Biochemist: This site on a chorismate mutase from Kitasatospora is mostly helical, with leucines, valines and alanines lying among arginines and glutamates. How does a binder cover the hydrophobic parts while accommodating the charges? Here are the sequences.

Target: MTTVDPRITDLRQRIDALDEQLVAVLAERVAVVREVSRYKTDEASVKAPDRVEQVVAKVRALADGHGLPADLVERLYRLLIAELTAVELACVEERVAGRP

Starting 90-residue minibinder: DLRELFKAFRKLLKAYRKFLENVEKGDKKKAEKLYKKTMKLAKKVKKLIKKEEKNPEELTEEEKFYVRFFKRQAKSIMSHLLKEKKKMNQ

A model of the two together, with the target as the first chain:
């Protein structure tokens, strides 16, 4: 049985702690977005500027401020939004399309 | 019937995810093929949304919300596809 360098073990523990934070923040974001969706039922809300593009612009600026590649962060967020949209679609299909 | 719309939208999201992945890889040929497929699916979704909007009395308030939601998502996807297509031509 080989031993792992203690410095690698420490770094892995720090990564694990960061991943816990990321998942927790992601869960909170999902909950907030769902809450917002409860209030967007009128025609004016539908005609509002493209919120996805607004989010992308903001996260690109945040990426720049943290020294992260803006294109990378944009792609992650577009994928995140698409995947969460797919989750929402699956929930809606079970609830709405299943009605006689 | 919203089932056709939901199925088309699911296909759109799947194609768009693959498009995003192949833009990241820098595979220009694959990204262009996926651009065309995703744009075609987005236009189909847009057409189906217009069909549902012609008969709004047949939709519950929840169904109206999701039709509007999917409309916004499809519009955003189309806008992003056009933006990425311009980059691929440079």
């Amino acid at each position: 049985m080989t031993t792992v360098d203690p410095r690698i073990t420490d770094l892995r523990q720090r990564i694990d702690a960061l991943d816990e934070q990321l998942v927790a923040v992601l869960a909170e974001r999902v909950a907030v977005v769902r809450e917002v969706s409860r209030y967007k039922t009128d025609e004016a809300s539908v005609k509002a500027p493209d919120r996805v593009e607004q989010v992308v612009a903001k996260v690109r600026a945040l990426a720049d401020g943290h020294g992260l590649p803006a294109d990378l962060v944009e792609r992650l967020y577009r994928l995140l939004i698409a995947e969460l949209t797919a989750v929402e679609l699956a929930c809606v299909e079970e609830r709405v399309a299943g009605r006689p | 019937d919203l089932r056709e719309l939901f199925k088309a939208f699911r296909k759109l999201l799947k194609a768009y995810r693959k498009f995003l992945e192949n833009v990241e890889k820098g595979d220009k040929k694959k990204a262009e093929k996926l651009y065309k497929k995703t744009m075609k699916l987005a236009k189909k979704v847009k057409k189906l949304i217009k069909k549902e909007e012609k008969n709004p009395e047949e939709l519950t308030e929840e169904e109206k919300f999701y039709v509007r939601f999917f409309k916004r998502q499809a519009k955003s996807i189309m806008s992003h596809l056009l933006k990425e297509k311009k980059k691929m031509n440079q």

Structural biologist: All the structures and changes in binding here are computed, not measured. The binder starts with helices 1 and 3 against the target. Its Phe6, Leu13 and Leu20 lie along a strip running from the target's Val96 to Leu79, with salt bridges alongside.

Biochemist: In the first trial, is binding tighter or looser after R3K+E62D+S76K?

Structural biologist: Far looser, by prediction. Binder Arg3 in helix 1 has no steady contact, while in helix 3 Glu62 pairs with target Arg95 and Ser76 rests on Val52. The variant finds no reliable docking position, so there are no new contacts to explain the loss. We keep the starting design.

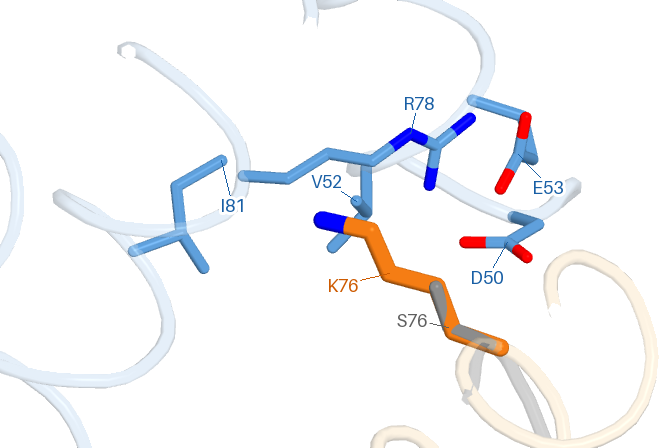
S76K is laid onto the earlier pose near target Asp50, Val52 and Glu53, with the old side chain gray, the new one orange and target residues blue. Dashes in these pictures mark polar contacts in a single prediction; the text follows the consensus of the predictions, so the two can differ.

Biochemist: Is F6V+Y16I+E63Y a gain-of-affinity combination?

Structural biologist: No, predicted affinity falls sharply. In helix 1, binder Phe6 covers target Leu89, Val92, Glu93 and Val96, and Tyr16 covers Ala82; Glu63 in helix 3 only grazes Val96. Losing the aromatic rings could weaken packing, but the variant's placement is too uncertain to tell.

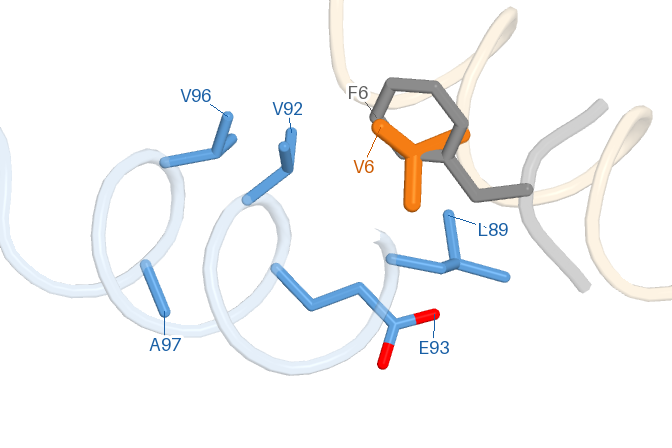
F6V is shown with target Leu89, Val92, Glu93 and Val96.

Biochemist: Does R17I+K87R undermine what the starting design does well?

Structural biologist: No, the prediction says it builds on it. In helix 1, Ile17 gives up arginine's salt bridge to target Glu83 and packs against Leu79, Ala82 and Glu83. In helix 3, Arg87 pairs with target Asp71, though close to Arg75, where lysine had no steady partner. Either edit could be responsible, and both carry forward.

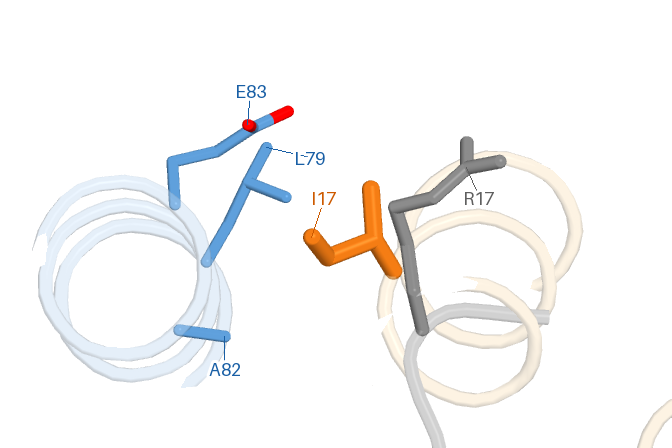
R17I is shown with target Leu79, Ala82 and Glu83.

Biochemist: Does E63Q improve binding, or is it a liability?

Structural biologist: It greatly improves predicted binding. Binder Glu63 only brushes target Val96, whereas Gln63 packs against it and hydrogen-bonds to its backbone. The amide can donate a hydrogen bond, which a carboxylate cannot, and that probably suits this stretch. Binder Leu2 also gains a backbone hydrogen bond to target Ala97, and both Leu2 and Phe6 settle against that alanine. Gln63 stays.

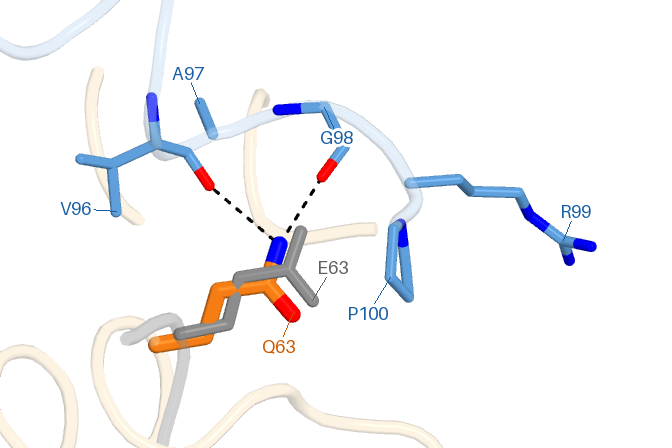
E63Q is shown with target Val96, Ala97 and Gly98.

Biochemist: Tighter or looser after E21K+E24I+H80N?

Structural biologist: Tighter, in the model. In helix 1, Glu21 sits near the like-charged target Glu83; Lys21 turns that into a salt bridge and also lies against Leu79. Ile24 trades a salt bridge with target Arg75 for packing on Arg75 and Leu79. In helix 3, Asn80 adds a hydrogen bond to target Arg78, which histidine only leans on at this stage. The credit can't be divided, and all three join the best design so far.

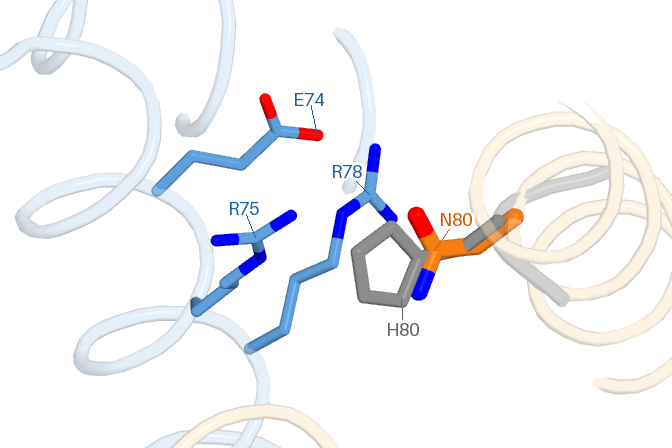
H80N is shown with target Glu74, Arg75 and Arg78.

Biochemist: Does I24M+F70Y gain affinity?

Structural biologist: No, it reduces predicted affinity. Binder Met24 keeps target Arg75 but shifts from Leu79 to Leu76. Tyr70 in helix 3 meets target Leu89 as phenylalanine does, with no hydrogen bond to the target for its hydroxyl. Binder Arg3 also loses its backbone bond to Ala97. Neither edit is isolated, and neither is kept.

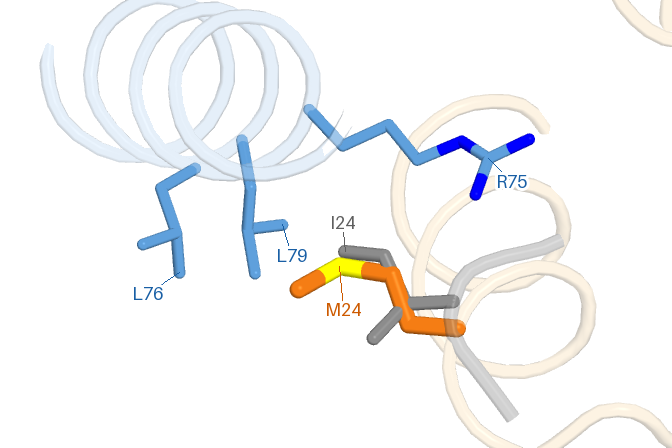
I24M is shown with target Arg75, Leu76 and Leu79.

Biochemist: Does Y16I+Y66F+S76K undermine the best design so far?

Structural biologist: Yes, severely, according to the prediction. Binder Ile16 scarcely reaches target Ala82, which tyrosine covers. Phe66 in helix 3 keeps the hydrophobic contacts but, lacking the hydroxyl, loses the hydrogen bond and packing with target Lys40. Lys76 swaps serine's hydrogen bond to target Glu53 for a salt bridge with Asp50. That new pair apparently doesn't offset the combined losses.

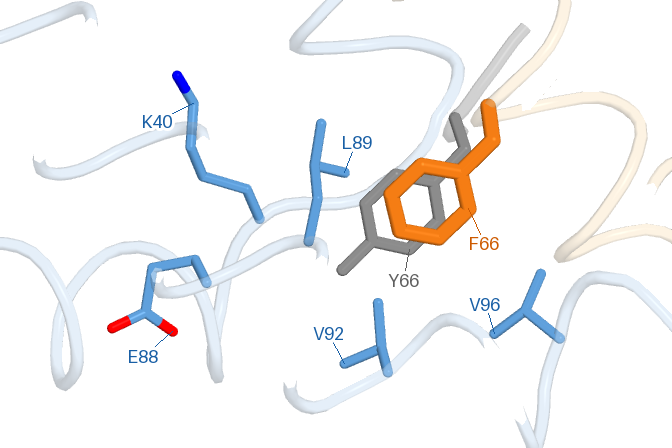
Y66F is shown with target Lys40, Leu89, Val92 and Val96.

Biochemist: Is F6K an improvement or a liability?

Structural biologist: A liability, by prediction. Binder Phe6 lies against target Glu93, Val96 and Ala97, while Lys6 holds nothing steadily, even with a glutamate nearby. The backbone bonds from binder Leu2 and Arg3 to Ala97 go too. I infer that the ring both covers this patch and steadies the binder's N-terminus.

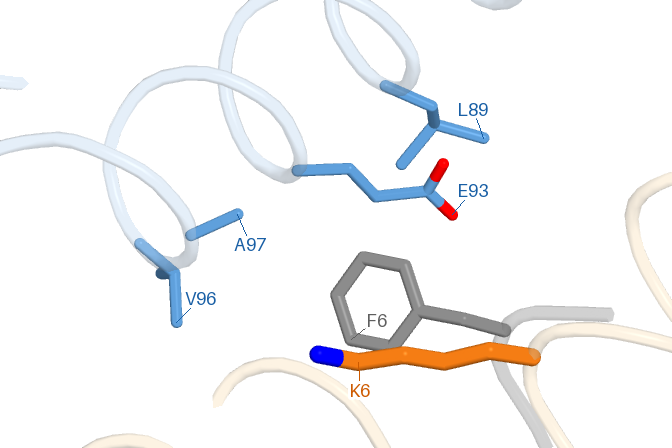
F6K is shown with target Glu93, Val96 and Ala97.

Biochemist: Is binding tighter or looser with R68K+F70Y+E84P, all in helix 3?

Structural biologist: Much looser, as computed. Binder Lys68 and Tyr70 preserve the packing on target Val46 and Leu89, but Pro84 loses glutamate's salt bridge to Arg75. Proline also lacks the backbone NH that a helix relies on, so it is my main suspect, although Tyr70 appears in an earlier losing combination too.

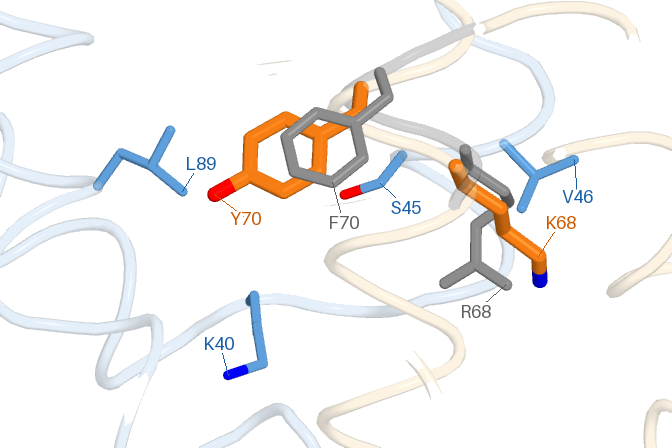
R68K+F70Y is shown with target Val46 and Leu89.

Biochemist: Is E61D a gain-of-affinity substitution?

Structural biologist: No, predicted affinity is essentially unchanged. Glu61 in helix 3 touches target Thr41, and the shorter aspartate has no steady partner. That contact seems to matter little. Glu61 remains.

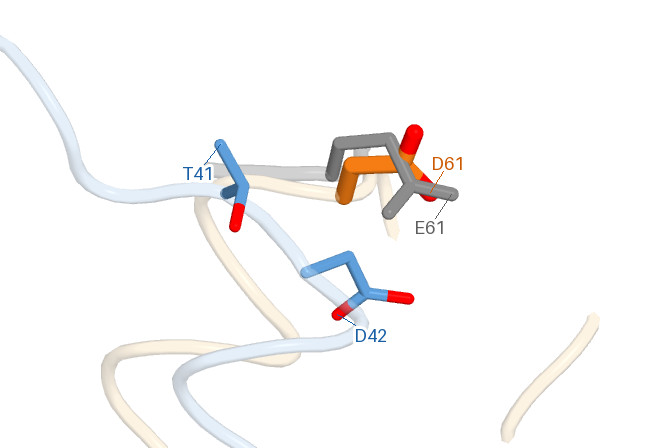
E61D is shown with target Thr41 and Asp42.

Biochemist: Does E62Y undermine what already works?

Structural biologist: Yes, the model says it does. Binder Tyr62 still lies against target Val96, and it packs on and hydrogen-bonds to Arg95, but glutamate's salt bridge is gone. Binder Arg3 also slips from Ala97 and Gly98. A neutral ring seems a poor replacement for this charge pair.

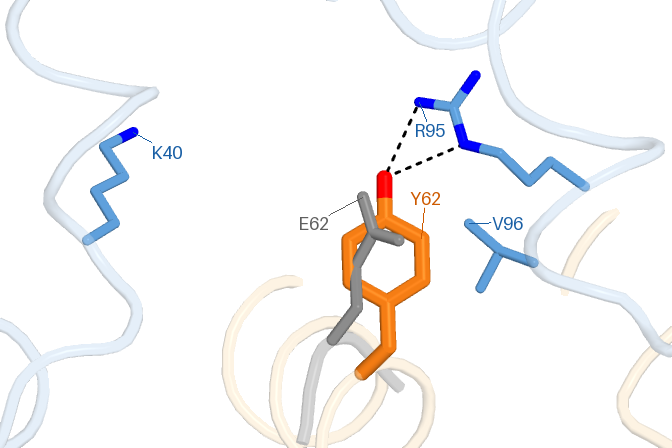
E62Y is shown with target Lys40, Arg95 and Val96.

Biochemist: Does I24Q+Q63Y+K83R help binding, or is it a liability?

Structural biologist: It's a major predicted liability. Binder Gln24 loses isoleucine's packing and only skims target Leu76 and Leu79. Tyr63 retains contact with Val96 but not glutamine's hydrogen bonds to the backbone of Val96 and Gly98. Arg83 in helix 3 pairs with target Glu74, as lysine does. Given the gain from Gln63 alone, I suspect its loss matters, though this trial can't separate the edits.

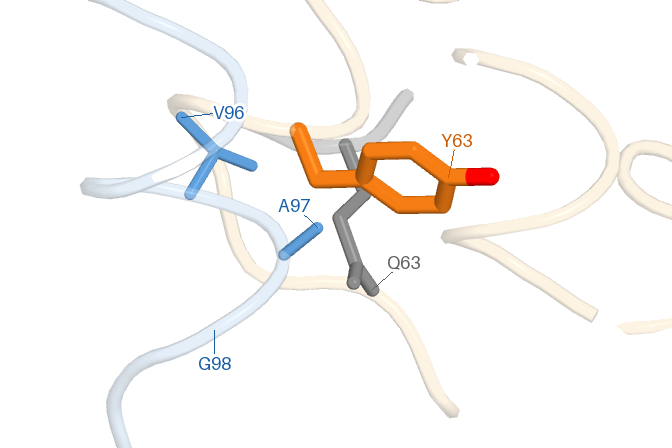
Q63Y is shown with target Val96, Ala97 and Gly98.

Biochemist: Tighter or looser after F70M?

Structural biologist: Neither, really, in the prediction. Binder Met70 packs against target Leu89 as phenylalanine does, and neighbouring Phe69 joins in. A flexible hydrophobic side chain appears adequate here, but with no clear gain, Phe70 stays.

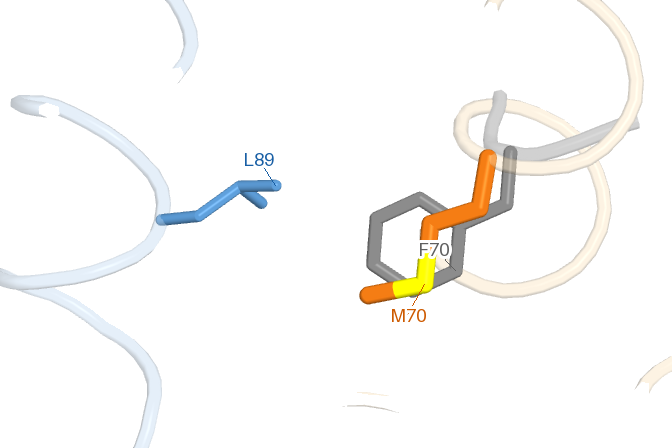
F70M is shown with target Leu89.

Biochemist: Does L2W+I24F+S76H raise affinity?

Structural biologist: No, computed affinity drops. In the binder's N-terminal loop, Trp2 reaches target Val96 and hydrogen-bonds to its backbone, but loses leucine's backbone bond to Ala97. Phe24 keeps target Arg75 while leaving Leu79 for Leu72 and Leu76. His76 packs on target Val52 and Glu53 without serine's hydrogen bond. The larger side chains may displace better-fitting contacts, though no single edit can be blamed.

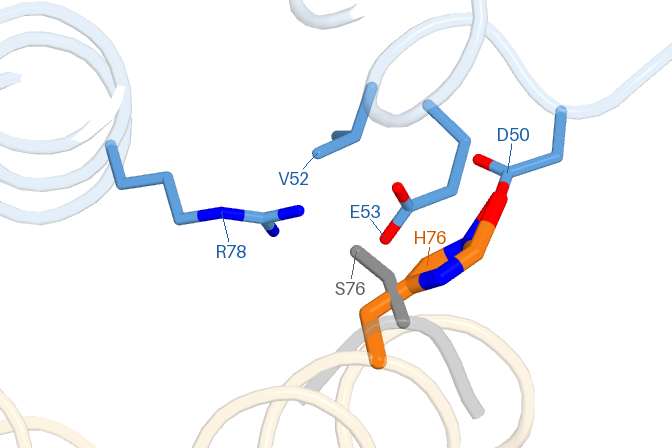
S76H is shown with target Val52 and Glu53.

Biochemist: Does R87L undermine the best design so far?

Structural biologist: No, it keeps pace in the prediction. Binder Arg87 pairs with target Asp71 and Glu74 but also sits near Arg60 and Arg75; leucine merely grazes Arg75. Attraction and repulsion may roughly cancel in this mixed patch. We retain Arg87.

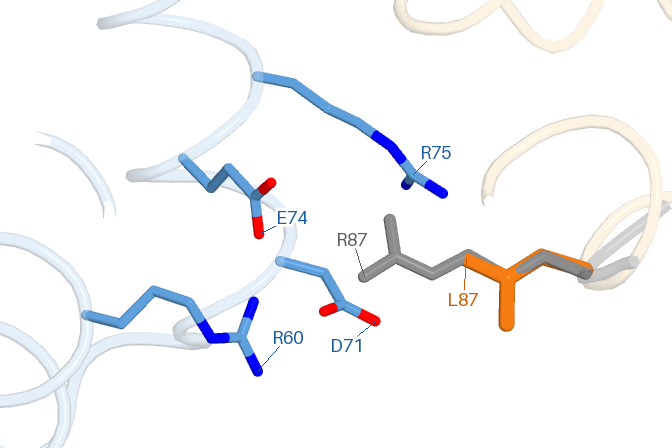
R87L is shown with target Arg60, Asp71, Glu74 and Arg75.

Biochemist: Does Q73D improve binding, or is it a liability?

Structural biologist: Neither; it's predicted to be neutral. Gln73 in helix 3 hardly reaches target Val52, and aspartate only brushes Val52 and Thr85. Such light contact probably leaves little to gain or lose, and the edit isn't adopted.

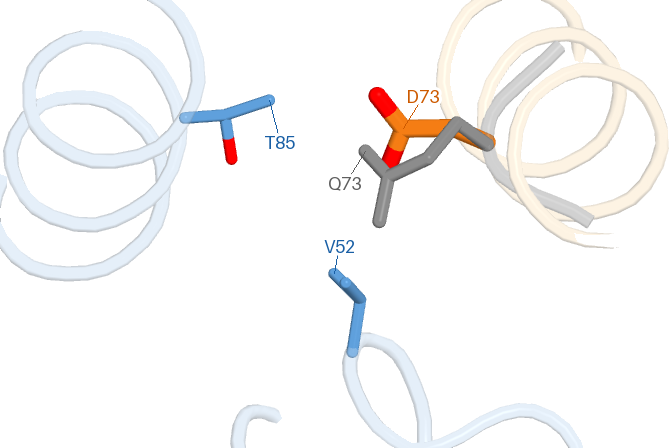
Q73D is shown with target Val52 and Thr85.

Biochemist: Tighter or looser after R68S+N80H?

Structural biologist: About the same, as modelled. Binder Ser68 gives up most of arginine's contact with target Val46. His80 still packs on Arg78 without asparagine's hydrogen bond, while binder Ser76 gains one to that arginine, perhaps compensating. Neither edit carries forward.

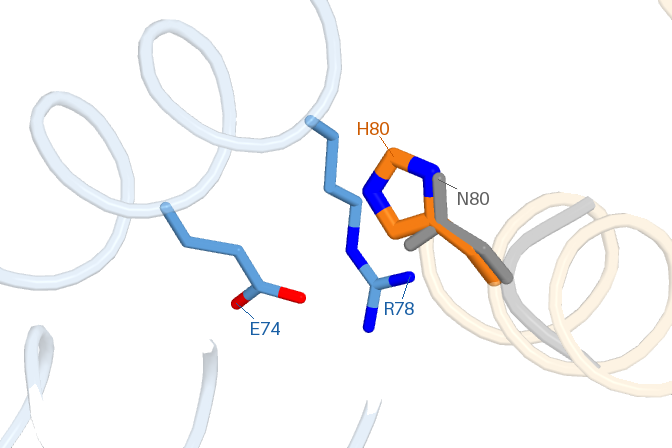
N80H is shown with target Glu74 and Arg78.

Biochemist: Which design comes out best overall?

Structural biologist: The one from the fifth trial, carrying R17I+E21K+E24I+E63Q+H80N+K87R. It has a confidently modelled interface and is predicted to bind far better than the start.

Final design: DLRELFKAFRKLLKAYIKFLKNVIKGDKKKAEKLYKKTMKLAKKVKKLIKKEEKNPEELTEEQKFYVRFFKRQAKSIMSNLLKEKKRMNQ

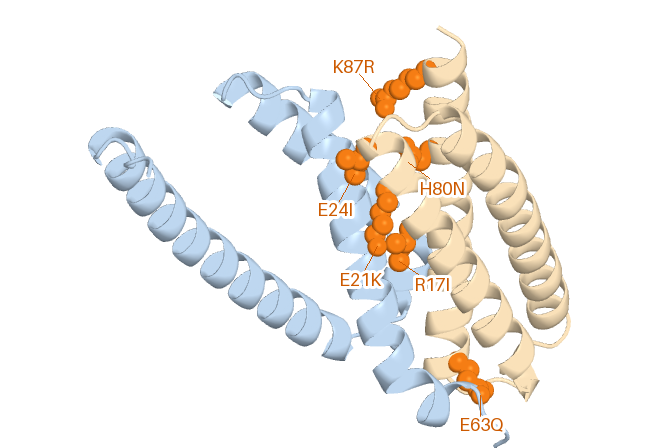
The whole final complex has the target in pale blue, the binder in pale orange and the side chains that differ from the start as orange spheres.

Biochemist: So what does this target want from a binder?

Structural biologist: The predictions favor hydrophobic cover along the strip from target Leu79 to Ala97. Binder Phe6 has the clearest support, while Leu13, Tyr16, Ile17, Leu20 and Ile24 continue the packing, though none is tested alone. From helix 3, Tyr66, Phe69 and either phenylalanine or methionine at position 70 cover the region around target Thr85 and Leu89.

They also favor precise polar partners. Above all, that means glutamine at binder position 63 for the backbone of target Val96 and Gly98, with the binder's N-terminus bonded to Ala97. An acid at position 62 suits target Arg95, and Lys21 and Glu84 plausibly help by pairing with target Glu83 and Arg75. Binder positions 61, 73 and 87 tolerate the replacements tried, as do 68 and 80 together.

The predictions argue against lysine at binder position 6 and tyrosine at 62. With less certainty, since these edits come in combinations, they discourage proline at 84, smaller side chains at 6 and 16, bulky ones at 76, and replacing Ile24 or Gln63.